Minibinder against a Hymenobacter PorT family protein: mutations across the interface

The most distinctive residue of this site is a phenylalanine on a loop of the target, standing beside a tyrosine at the edge of a broad, mostly greasy sheet. The target is a PorT family protein from Hymenobacter, and the sequence shown may be one domain of it. The binder is a minibinder of 76 residues. Treat every binding effect below as a prediction: the structures and the rankings are all computed, and none is measured.

Target sequence: MKRIFLSAMLLVGLAATASAQTPGSIGVKAGFNYSSIEGKNIDLDYRPGYSAGFFLNAPLTADGALSVQQEVSYSLKGSKAEKDGAKEDLRLGYIEAPLVIRYKKSNFFVEGGVQAGILVTTDYTLKFQDETFSTDKSSDLKLNTFDLGYVGGVGYQMGNGFQGGVRYSRSFIRIFNDNALLGGSKAANSAFQLYVGYSINGK

Starting binder sequence: DDDDDDDDEEERRYLKFQRRVLKFNLGYLEAFRFLVKNSDDDDGDLKSFFLRVIELMMEMIERMLRRVDEELEELE

Predicted complex (target, then binder):
Amino acid sequence: MKRIFLSAMLLVGLAATASAQTPGSIGVKAGFNYSSIEGKNIDLDYRPGYSAGFFLNAPLTADGALSVQQEVSYSLKGSKAEKDGAKEDLRLGYIEAPLVIRYKKSNFFVEGGVQAGILVTTDYTLKFQDETFSTDKSSDLKLNTFDLGYVGGVGYQMGNGFQGGVRYSRSFIRIFNDNALLGGSKAANSAFQLYVGYSINGK
Amino acid sequence: DDDDDDDDEEERRYLKFQRRVLKFNLGYLEAFRFLVKNSDDDDGDLKSFFLRVIELMMEMIERMLRRVDEELEELE
């Protein structure tokens, strides 16, 4: 796992040095997540989170109006709930790899695609009557290690290398394996993200 | 001509790297498509839509790969 991640970071670095002579872009992204877990008969609150990572954008047309963007990021998601004197906070940290197609007209763009993720951190807290139960083990909550979903969004790309946008993402597959704590059959991540990005090669 | 050879070699190196990245993107999409097709989800219309989106994404990348290969050939 660490060696694959280090190899990916090295490839991003090599692309940054090579792309100084091409129209593609490489950079960093950071964002705020506002996420919950949604499903039939599931009523959970949204919680704040964050994301940070790298992107590699390559043109798919000569004029650059269409492009493909591969990303790798850490993304904190999860949900909250407060009912009948109980407070729950579920934090789910993923390494995510979105792959989106971006269509740009003027400085505005729309984007869409898919993303795969691997759950790498878990933090669950339940407070009831001043008692606290917590676990950082995904097996205690029967959490699925993998996440597959879709992502869509819109944004604005400045000519100086900065960009910003909003995204929505949602899982195709359930977060919990069998016998989930939520009692629901199909609980999926649902996340809104507000992000900024900066191209290292000034695009 | 030493300067021209250095510039061509640098562009060739980048194009080969870009080709490798785009081939990885295709592999990623192939694996993703397989997993979606075999998932236990009831929303068949949404899945069908995104399976077509994935196939379109792959076609766009394959078209660009052909252009990258053509550009590499022109540098010879």

The phenylalanine is F172 of the target and its neighbour is Y150. The rest of the site is mainly strand residues: L56, V68, Q70, A97, L99, I101, V114, A116 and L148, with L60 on a loop at one end. The binder lays two helices across this surface. In helix 1, V21, F24, N25, Y28, L29, F32, L35 and V36 face the target. In helix 2, F50, I54, M57, M60 and M64 do. The loop between the helices lies near F172 and two positive target residues, R174 and K186.

Each variant below is made from the running best at that point and compared with it. A mutation is carried forward only when its variant becomes the new running best.

1. The first variant carries D41N, in the binder's loop between the helices. D41 only grazes the target's F172 and K186. The variant is predicted to strengthen binding and becomes the running best, so N41 is carried forward. N41 now hydrogen-bonds to the backbone of F172 and rests against its side chain. The binder's K47 also gains contact with F172, while F32 loses it. A likely reason is that asparagine, being polar but uncharged, settles more easily than aspartate against this loop.

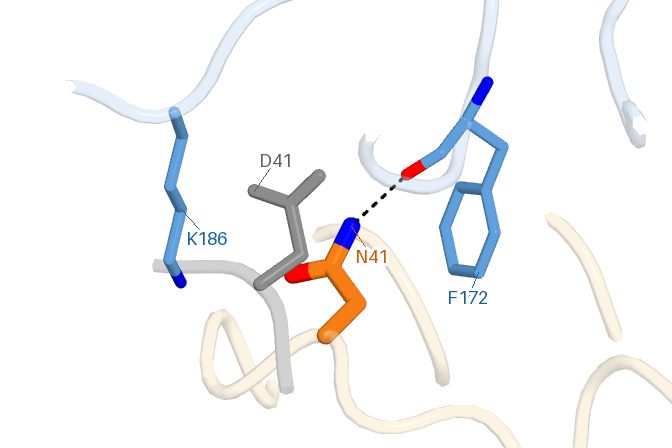
D41N in the binder's loop, with target residues F172 and K186; the old side chain is gray, the new one orange and the target blue. Only one of the repeated predictions is pictured each time, with dashes for its possible hydrogen bonds; only those that persist from model to model count as bonds in the text.

2. The next variant carries N25F, in the middle of helix 1. N25 lies against V68 and L99 on the target's strands. The mutation is predicted to be strongly deleterious, and the running best stays. The model gives no reliable placement for the variant, so no new contacts can be read. Phenylalanine is much larger than asparagine, and perhaps the space between helix and sheet cannot take it.

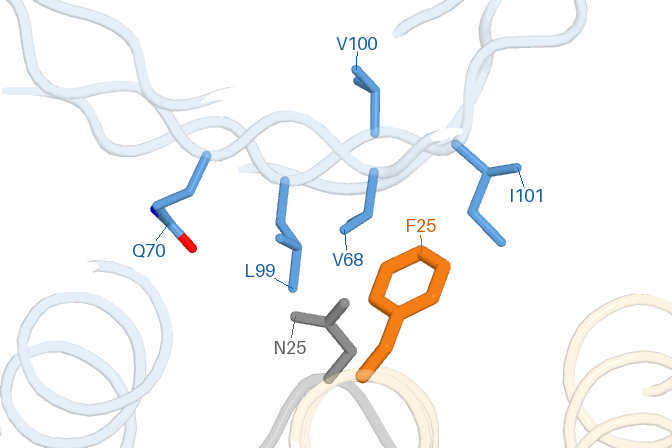
N25F in helix 1, with target residues V68, Q70, L99, V100 and I101.

3. This variant combines F50W and R67K, both in helix 2. F50 packs against Y150 and F172 of the target, and R67 against A62. Together the mutations are predicted to be neutral, and neither is kept. W50 holds both aromatic neighbours and adds G113, while K67 only brushes A62. Elsewhere, F32 gains F172 and I54 gains V114, but N41 and K47 lose F172 and F17 loses A18. The larger ring's extra contact may simply be offset by the losses around F172.

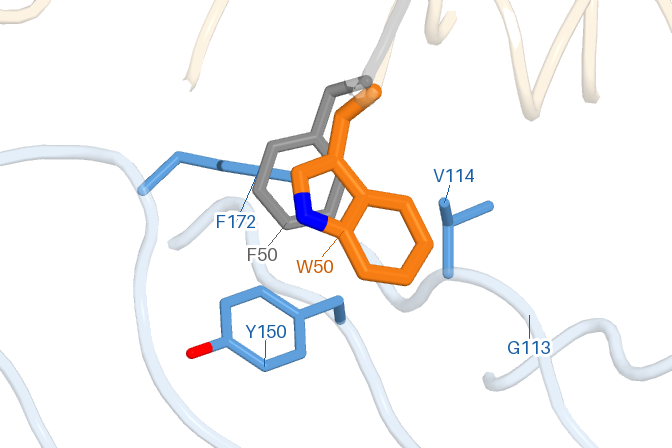
F50W in helix 2, with target residues G113, V114, Y150 and F172.

4. Here F17Q, in helix 1, is paired with F50M, in helix 2. F17 packs on A15 and A18 of the target, and F50 on Y150 and F172. The variant ranks higher than the running best and replaces it, so Q17 and M50 are both carried forward. M50 still covers Y150 and F172, and Q17 sits loosely near Q21 and P23. The binder's Q18 gains P23 and M57 gains V100, while Y14 loses T22. Methionine is flexible and nonpolar, which probably lets it keep its place on the two rings, but the pair does not show which mutation brings the gain.

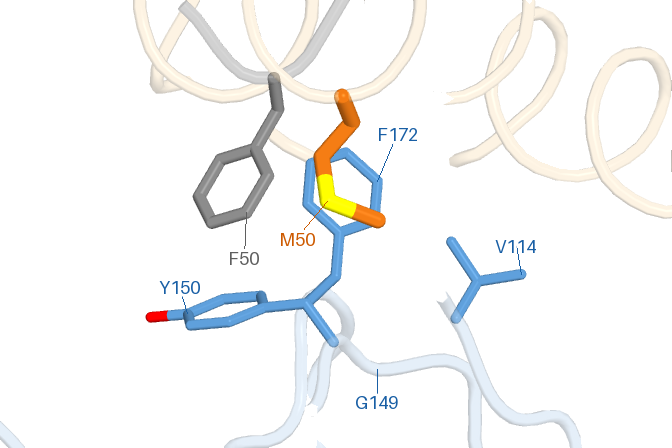
F50M in helix 2, with target residues V114, G149, Y150 and F172.

5. N25F is tried again, now on the updated binder. N25 still touches V68 and L99 of the target. Once more the mutation is predicted to weaken binding greatly, and it is not kept. The model again fails to place the variant reliably, so its contacts are unknown. The same inference holds as before: a large ring seems too bulky here, and the changes at positions 17, 41 and 50 do not make room for it.

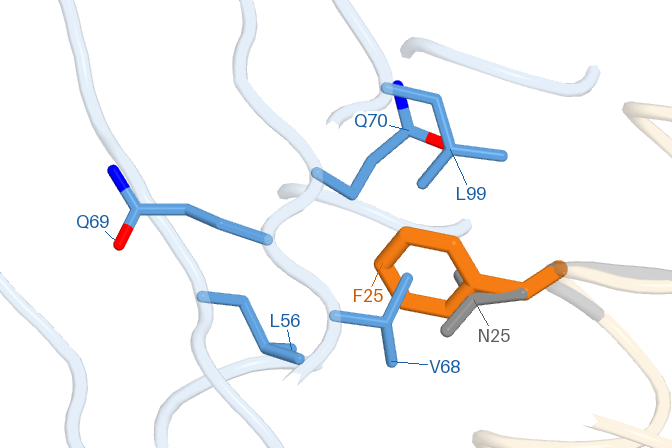
N25F laid onto the earlier design's pose, with target residues L56, V68, Q69, Q70 and L99.

6. This variant changes two neighbouring turns of helix 1, with Y28Q and F32M. Y28 packs on Q70, A97 and L99 of the target and hydrogen-bonds to the backbone of A97 and A116. F32 covers V114, Q115, A116 and L148. The pair is predicted to be harmful, and the running best stands. Q28 reaches L10 and L99 without the backbone hydrogen bonds, and M32 keeps only V114 and L148. N25 gains a hydrogen bond to Q70, S39 gains F172 and F49 gains Y150, but V21 loses L56 and L35 loses L148. Losing the tyrosine's ring and its hydrogen bonds is a plausible cause, though the two mutations are not separated.

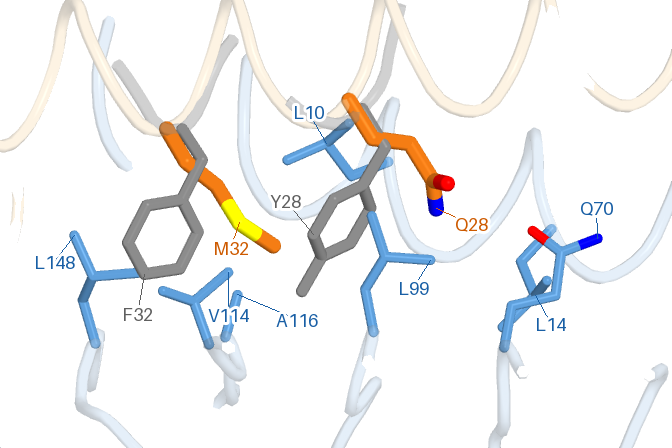
Y28Q and F32M in helix 1, with target residues L10, L14, Q70, L99, V114, A116 and L148.

7. L46E sits near the start of helix 2. L46 packs on the target's F172. The mutation is predicted to be neutral, and L46 stays. E46 still touches F172 and adds a hydrogen bond to Y150. That bond may pay for the swap of a greasy side chain for a charged one.

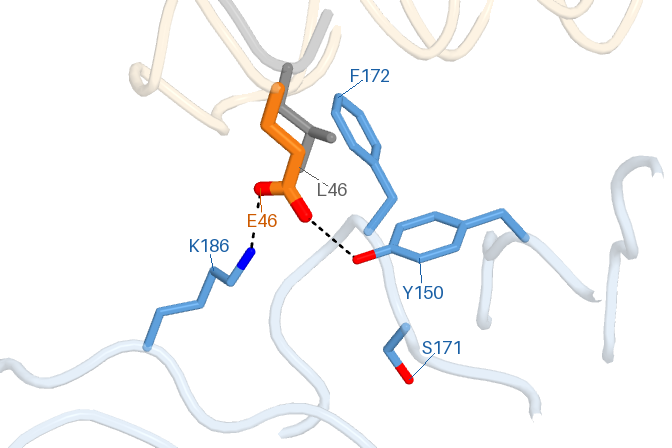
L46E in helix 2, with target residues Y150, S171, F172 and K186.

8. F24S replaces an aromatic residue of helix 1. F24 packs on Q70 of the target. The variant ranks level with the running best, and the mutation is not carried forward. S24 makes no lasting contact with the target. The contact between F24 and Q70 therefore seems to add little, perhaps because a polar glutamine offers a ring only a modest partner.

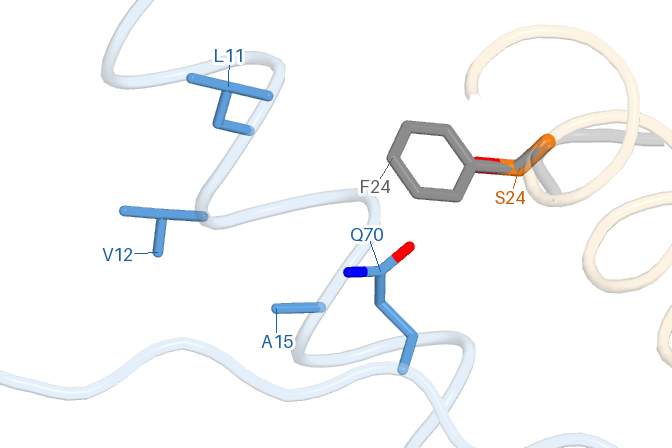
F24S in helix 1, with target residues L11, V12, A15 and Q70.

9. This variant reverses two charges, with D40R in the loop and K47E in helix 2. D40 lies at the fringe of the contact with R174, and K47 packs on F172. The pair is predicted to be harmless but no improvement, so neither mutation is kept. R40 and E47 both lack steady contacts, and N41 loses its hydrogen bond to the backbone of F172. In return, the binder's D42 forms a salt bridge with R174, which may make up for the losses.

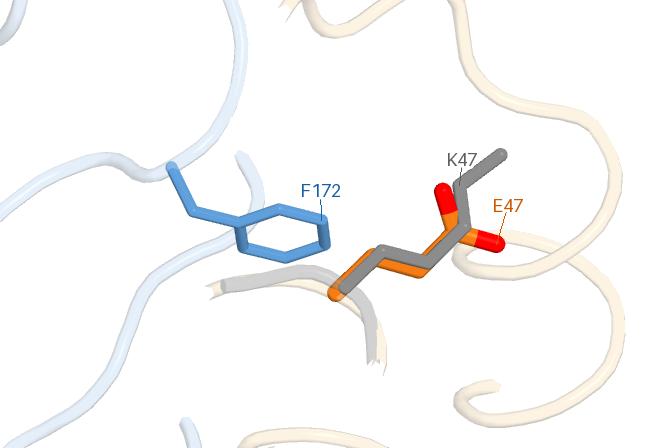
K47E in helix 2, with target residue F172.

10. Y28T, in helix 1, is combined with M64V, in helix 2. Y28 packs on Q70, A97 and L99 and hydrogen-bonds to the backbone of A97 and A116, while M64 packs on L60. The variant ranks far lower than the running best and is dropped. T28 keeps Q70 and L99 and hydrogen-bonds to Q70, and V64 still touches L60. N25 also hydrogen-bonds to Q70, M50 gains G149 and I54 gains V114, but N25 loses L99, F32 loses L148 and M60 loses I101. Threonine is probably too small to replace the tyrosine, though a share for M64V cannot be excluded.

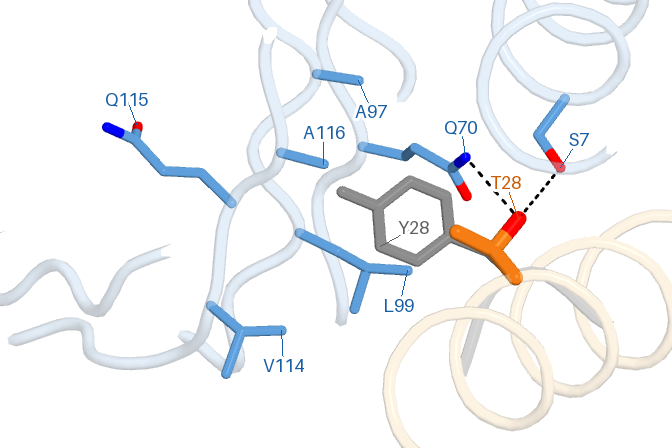
Y28T in helix 1, with target residues S7, Q70, A97, L99, V114, Q115 and A116.

11. Y28Q returns with a different partner, D40N in the loop. Y28 has the same ring contacts and backbone hydrogen bonds as before, and D40 does no more than graze R174. The pair is predicted to be strongly deleterious, and the running best is unchanged. Q28 keeps only L99, and N40 has no steady contact. L46 gains Y150 and I54 gains V114, while V21 loses L56 and L35 loses L148. Since D40 contributes so little contact, the loss of the tyrosine is the likelier cause.

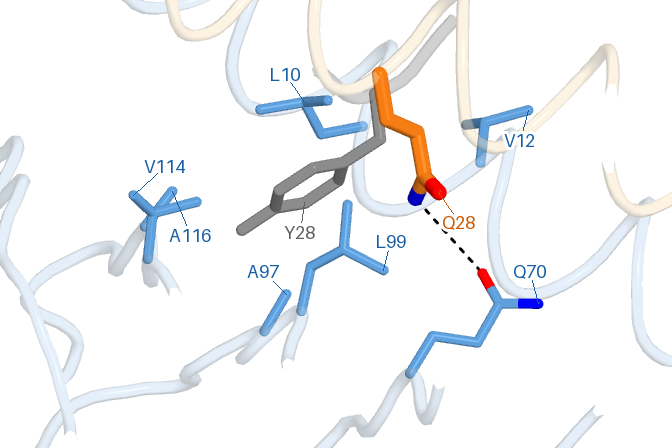
Y28Q in helix 1, with target residues L10, V12, Q70, A97, L99, V114 and A116.

12. This variant pairs F24L, in helix 1, with M57L, in helix 2. F24 packs on Q70, and M57 spans L99, V100, I101 and G113 of the target. Together they are predicted to weaken binding severely, and both are rejected. L24 turns to L11 and A15, L57 keeps only I101, and Q18 loses P23. The shorter leucine may reach less of the sheet than methionine does, but the effect of F24L is not known separately.

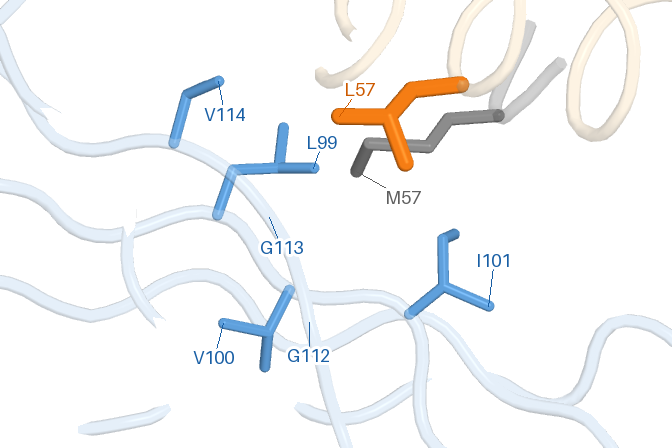
M57L in helix 2, with target residues L99, V100, I101, G112, G113 and V114.

13. L22I, in helix 1, comes with N41I, in the loop. L22 only skims A58, L60 and V68, whereas N41 packs on F172 and hydrogen-bonds to its backbone. The variant ranks lower, and N41 remains. I41 still packs on F172 but has lost the hydrogen bond, and I22 makes no steady contact. F32 gains F172, I61 gains I101 and D42 forms a salt bridge with R174, while K47 loses F172 and M57 loses V100. A likely reason is that isoleucine's side chain cannot hydrogen-bond, although L22I may also matter.

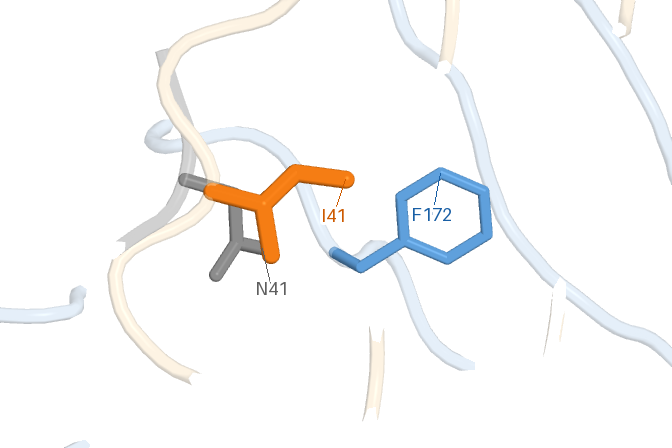
N41I in the loop, with target residue F172.

14. S39A is a small change in the same loop. S39 lies close to F172 and I173 without firm contact. The mutation is predicted to be neutral, and S39 is retained. A39 packs lightly on F172. Both side chains are small, so the loop probably sits much as before.

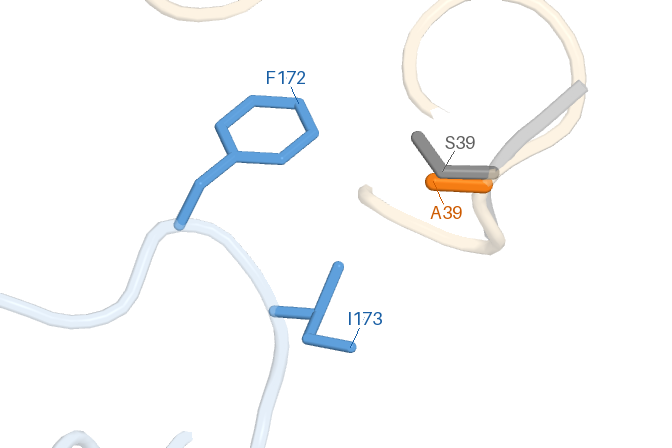
S39A in the loop, with target residues F172 and I173.

15. F32I tests position 32 of helix 1 alone. F32 packs on V114, Q115, A116 and L148. The variant is predicted to bind about as well as the running best, which keeps F32. I32 holds V114, A116 and L148 but not Q115. I54 gains V114, and L35 loses L148. Isoleucine is smaller but still nonpolar, which may be enough for this greasy patch.

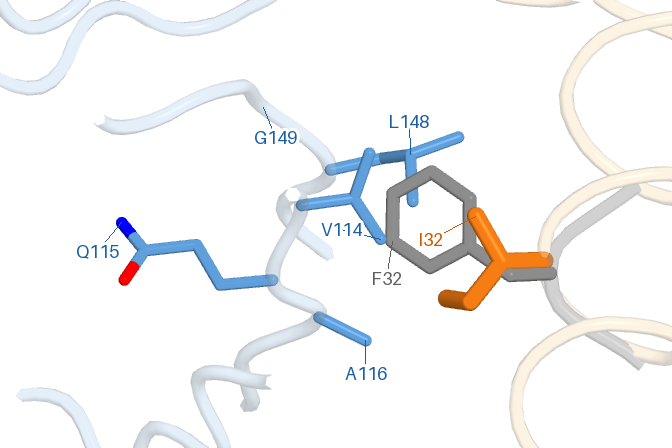
F32I in helix 1, with target residues V114, Q115, A116, L148 and G149.

16. Y28V and F32W change the same two helix 1 positions together. Y28 supplies its ring contacts and the hydrogen bonds to the backbone of A97 and A116, and F32 covers V114, Q115, A116 and L148. The pair is predicted to be very harmful, and the running best holds. The variant has no dependable modelled position, so its contacts cannot be described. Valine's side chain cannot form the tyrosine's hydrogen bonds, which probably contributes, but F32W may be at fault too.

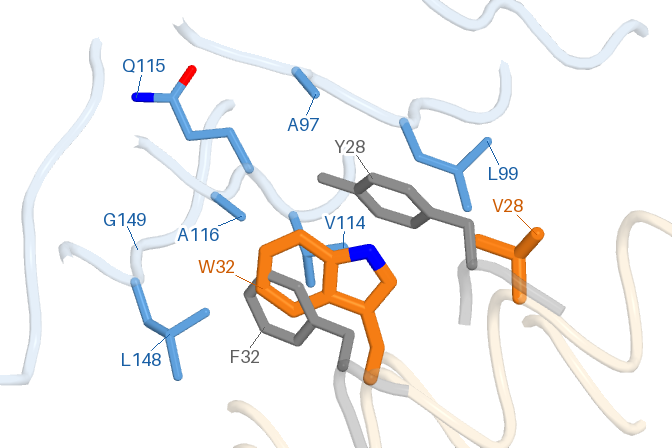
F32W and Y28V in helix 1, with target residues A97, L99, V114, Q115, A116, L148 and G149.

17. L29F and F32H also fall together in helix 1. L29 packs on L99, and F32 on V114, Q115, A116 and L148. The variant ranks far below the running best, and neither mutation is kept. The model cannot settle where it sits. Histidine is more polar than phenylalanine and may suit the greasy strands poorly, but the larger ring at position 29 could equally be the problem.

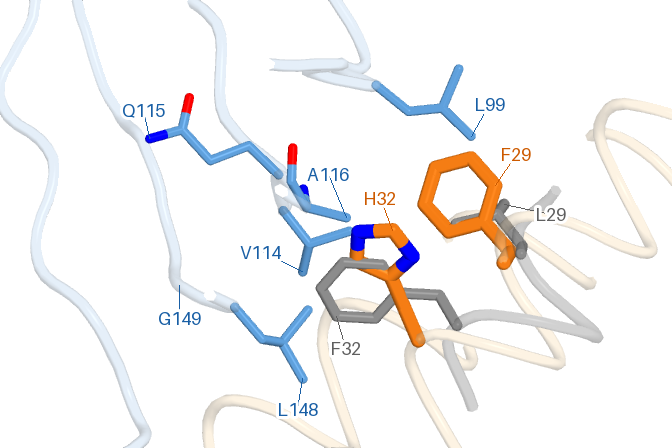
F32H and L29F in helix 1, with target residues L99, V114, Q115, A116, L148 and G149.

18. M50Y and M64W put two aromatic residues into helix 2. M50 packs on Y150 and F172, and M64 on L60 at the other end of the site. Binding is predicted to be much weaker, and both methionines stay. No trustworthy placement comes out of the model, so the contacts do not explain the result. Rigid rings may fit less well than flexible methionines, but nothing shows which position is responsible.

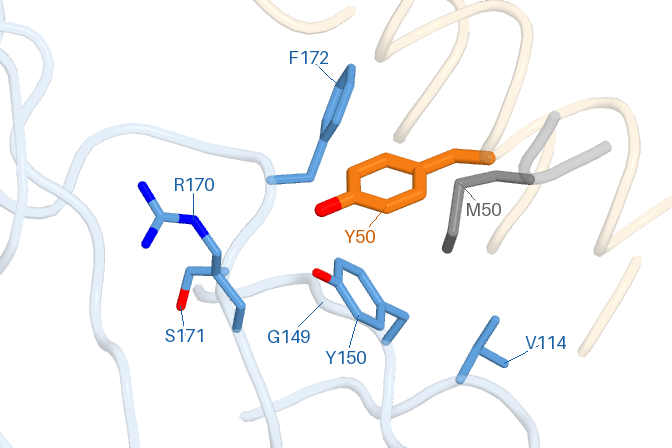
M50Y in helix 2, with target residues V114, G149, Y150, R170, S171 and F172.

The overall best is the variant that carries D41N, F17Q and F50M, and it is predicted to bind far better than the starting design.

Final binder sequence: DDDDDDDDEEERRYLKQQRRVLKFNLGYLEAFRFLVKNSDNDDGDLKSFMLRVIELMMEMIERMLRRVDEELEELE

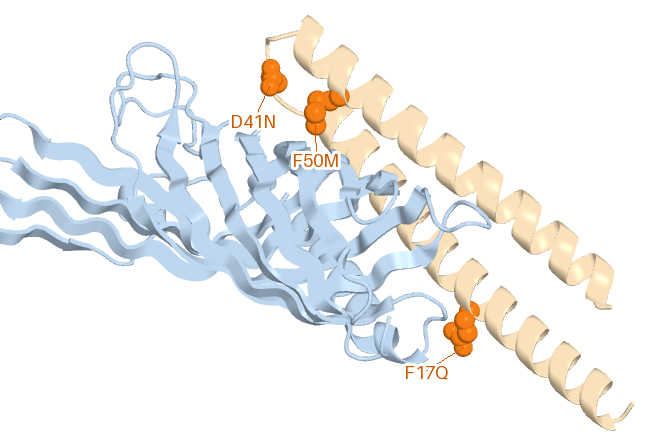
The whole final complex, with the target in pale blue, the binder in pale orange and the side chains that differ from the start as orange spheres.

What this target wants from a binder

The predictions favor two helices that lay mostly nonpolar side chains on the strands, joined by a loop that meets F172 with a polar, uncharged residue.

Y28 looks like the anchor of helix 1. Every variant that replaces it, with Q, T or V, ranks lower, usually by a wide margin. Each also carries a second mutation, so the case is strong but not closed. The advice is to keep a tyrosine that can both pack on A97 and L99 and hydrogen-bond to the backbone of A97 and A116. Beside it, position 25 needs a modest side chain against V68 and L99, because phenylalanine fails there alone and on two backgrounds.

Position 32 needs a nonpolar side chain over V114, A116 and L148. Phenylalanine and isoleucine serve about equally well. Methionine, tryptophan and histidine appear only in losing pairs, so their own effects stay open.

In the loop, N41 is the favored choice: it ranks above aspartate, and isoleucine does worse in a paired variant. Near F172 and Y150, methionine at position 50 belongs to the best design, though its gain is shared with F17Q. Further along helix 2, M57 and M64 are best left as methionines for I101 and L60, with the caution that their replacements were tried only in pairs.

Other positions are forgiving. F24S, S39A and L46E are each predicted to be neutral, as is D40R with K47E, so these are reasonable places to adjust other properties. What to avoid is bulk at position 25, the loss of Y28, and the assumption that a gained contact means a gain in binding: several variants here pick up new contacts and still rank lower.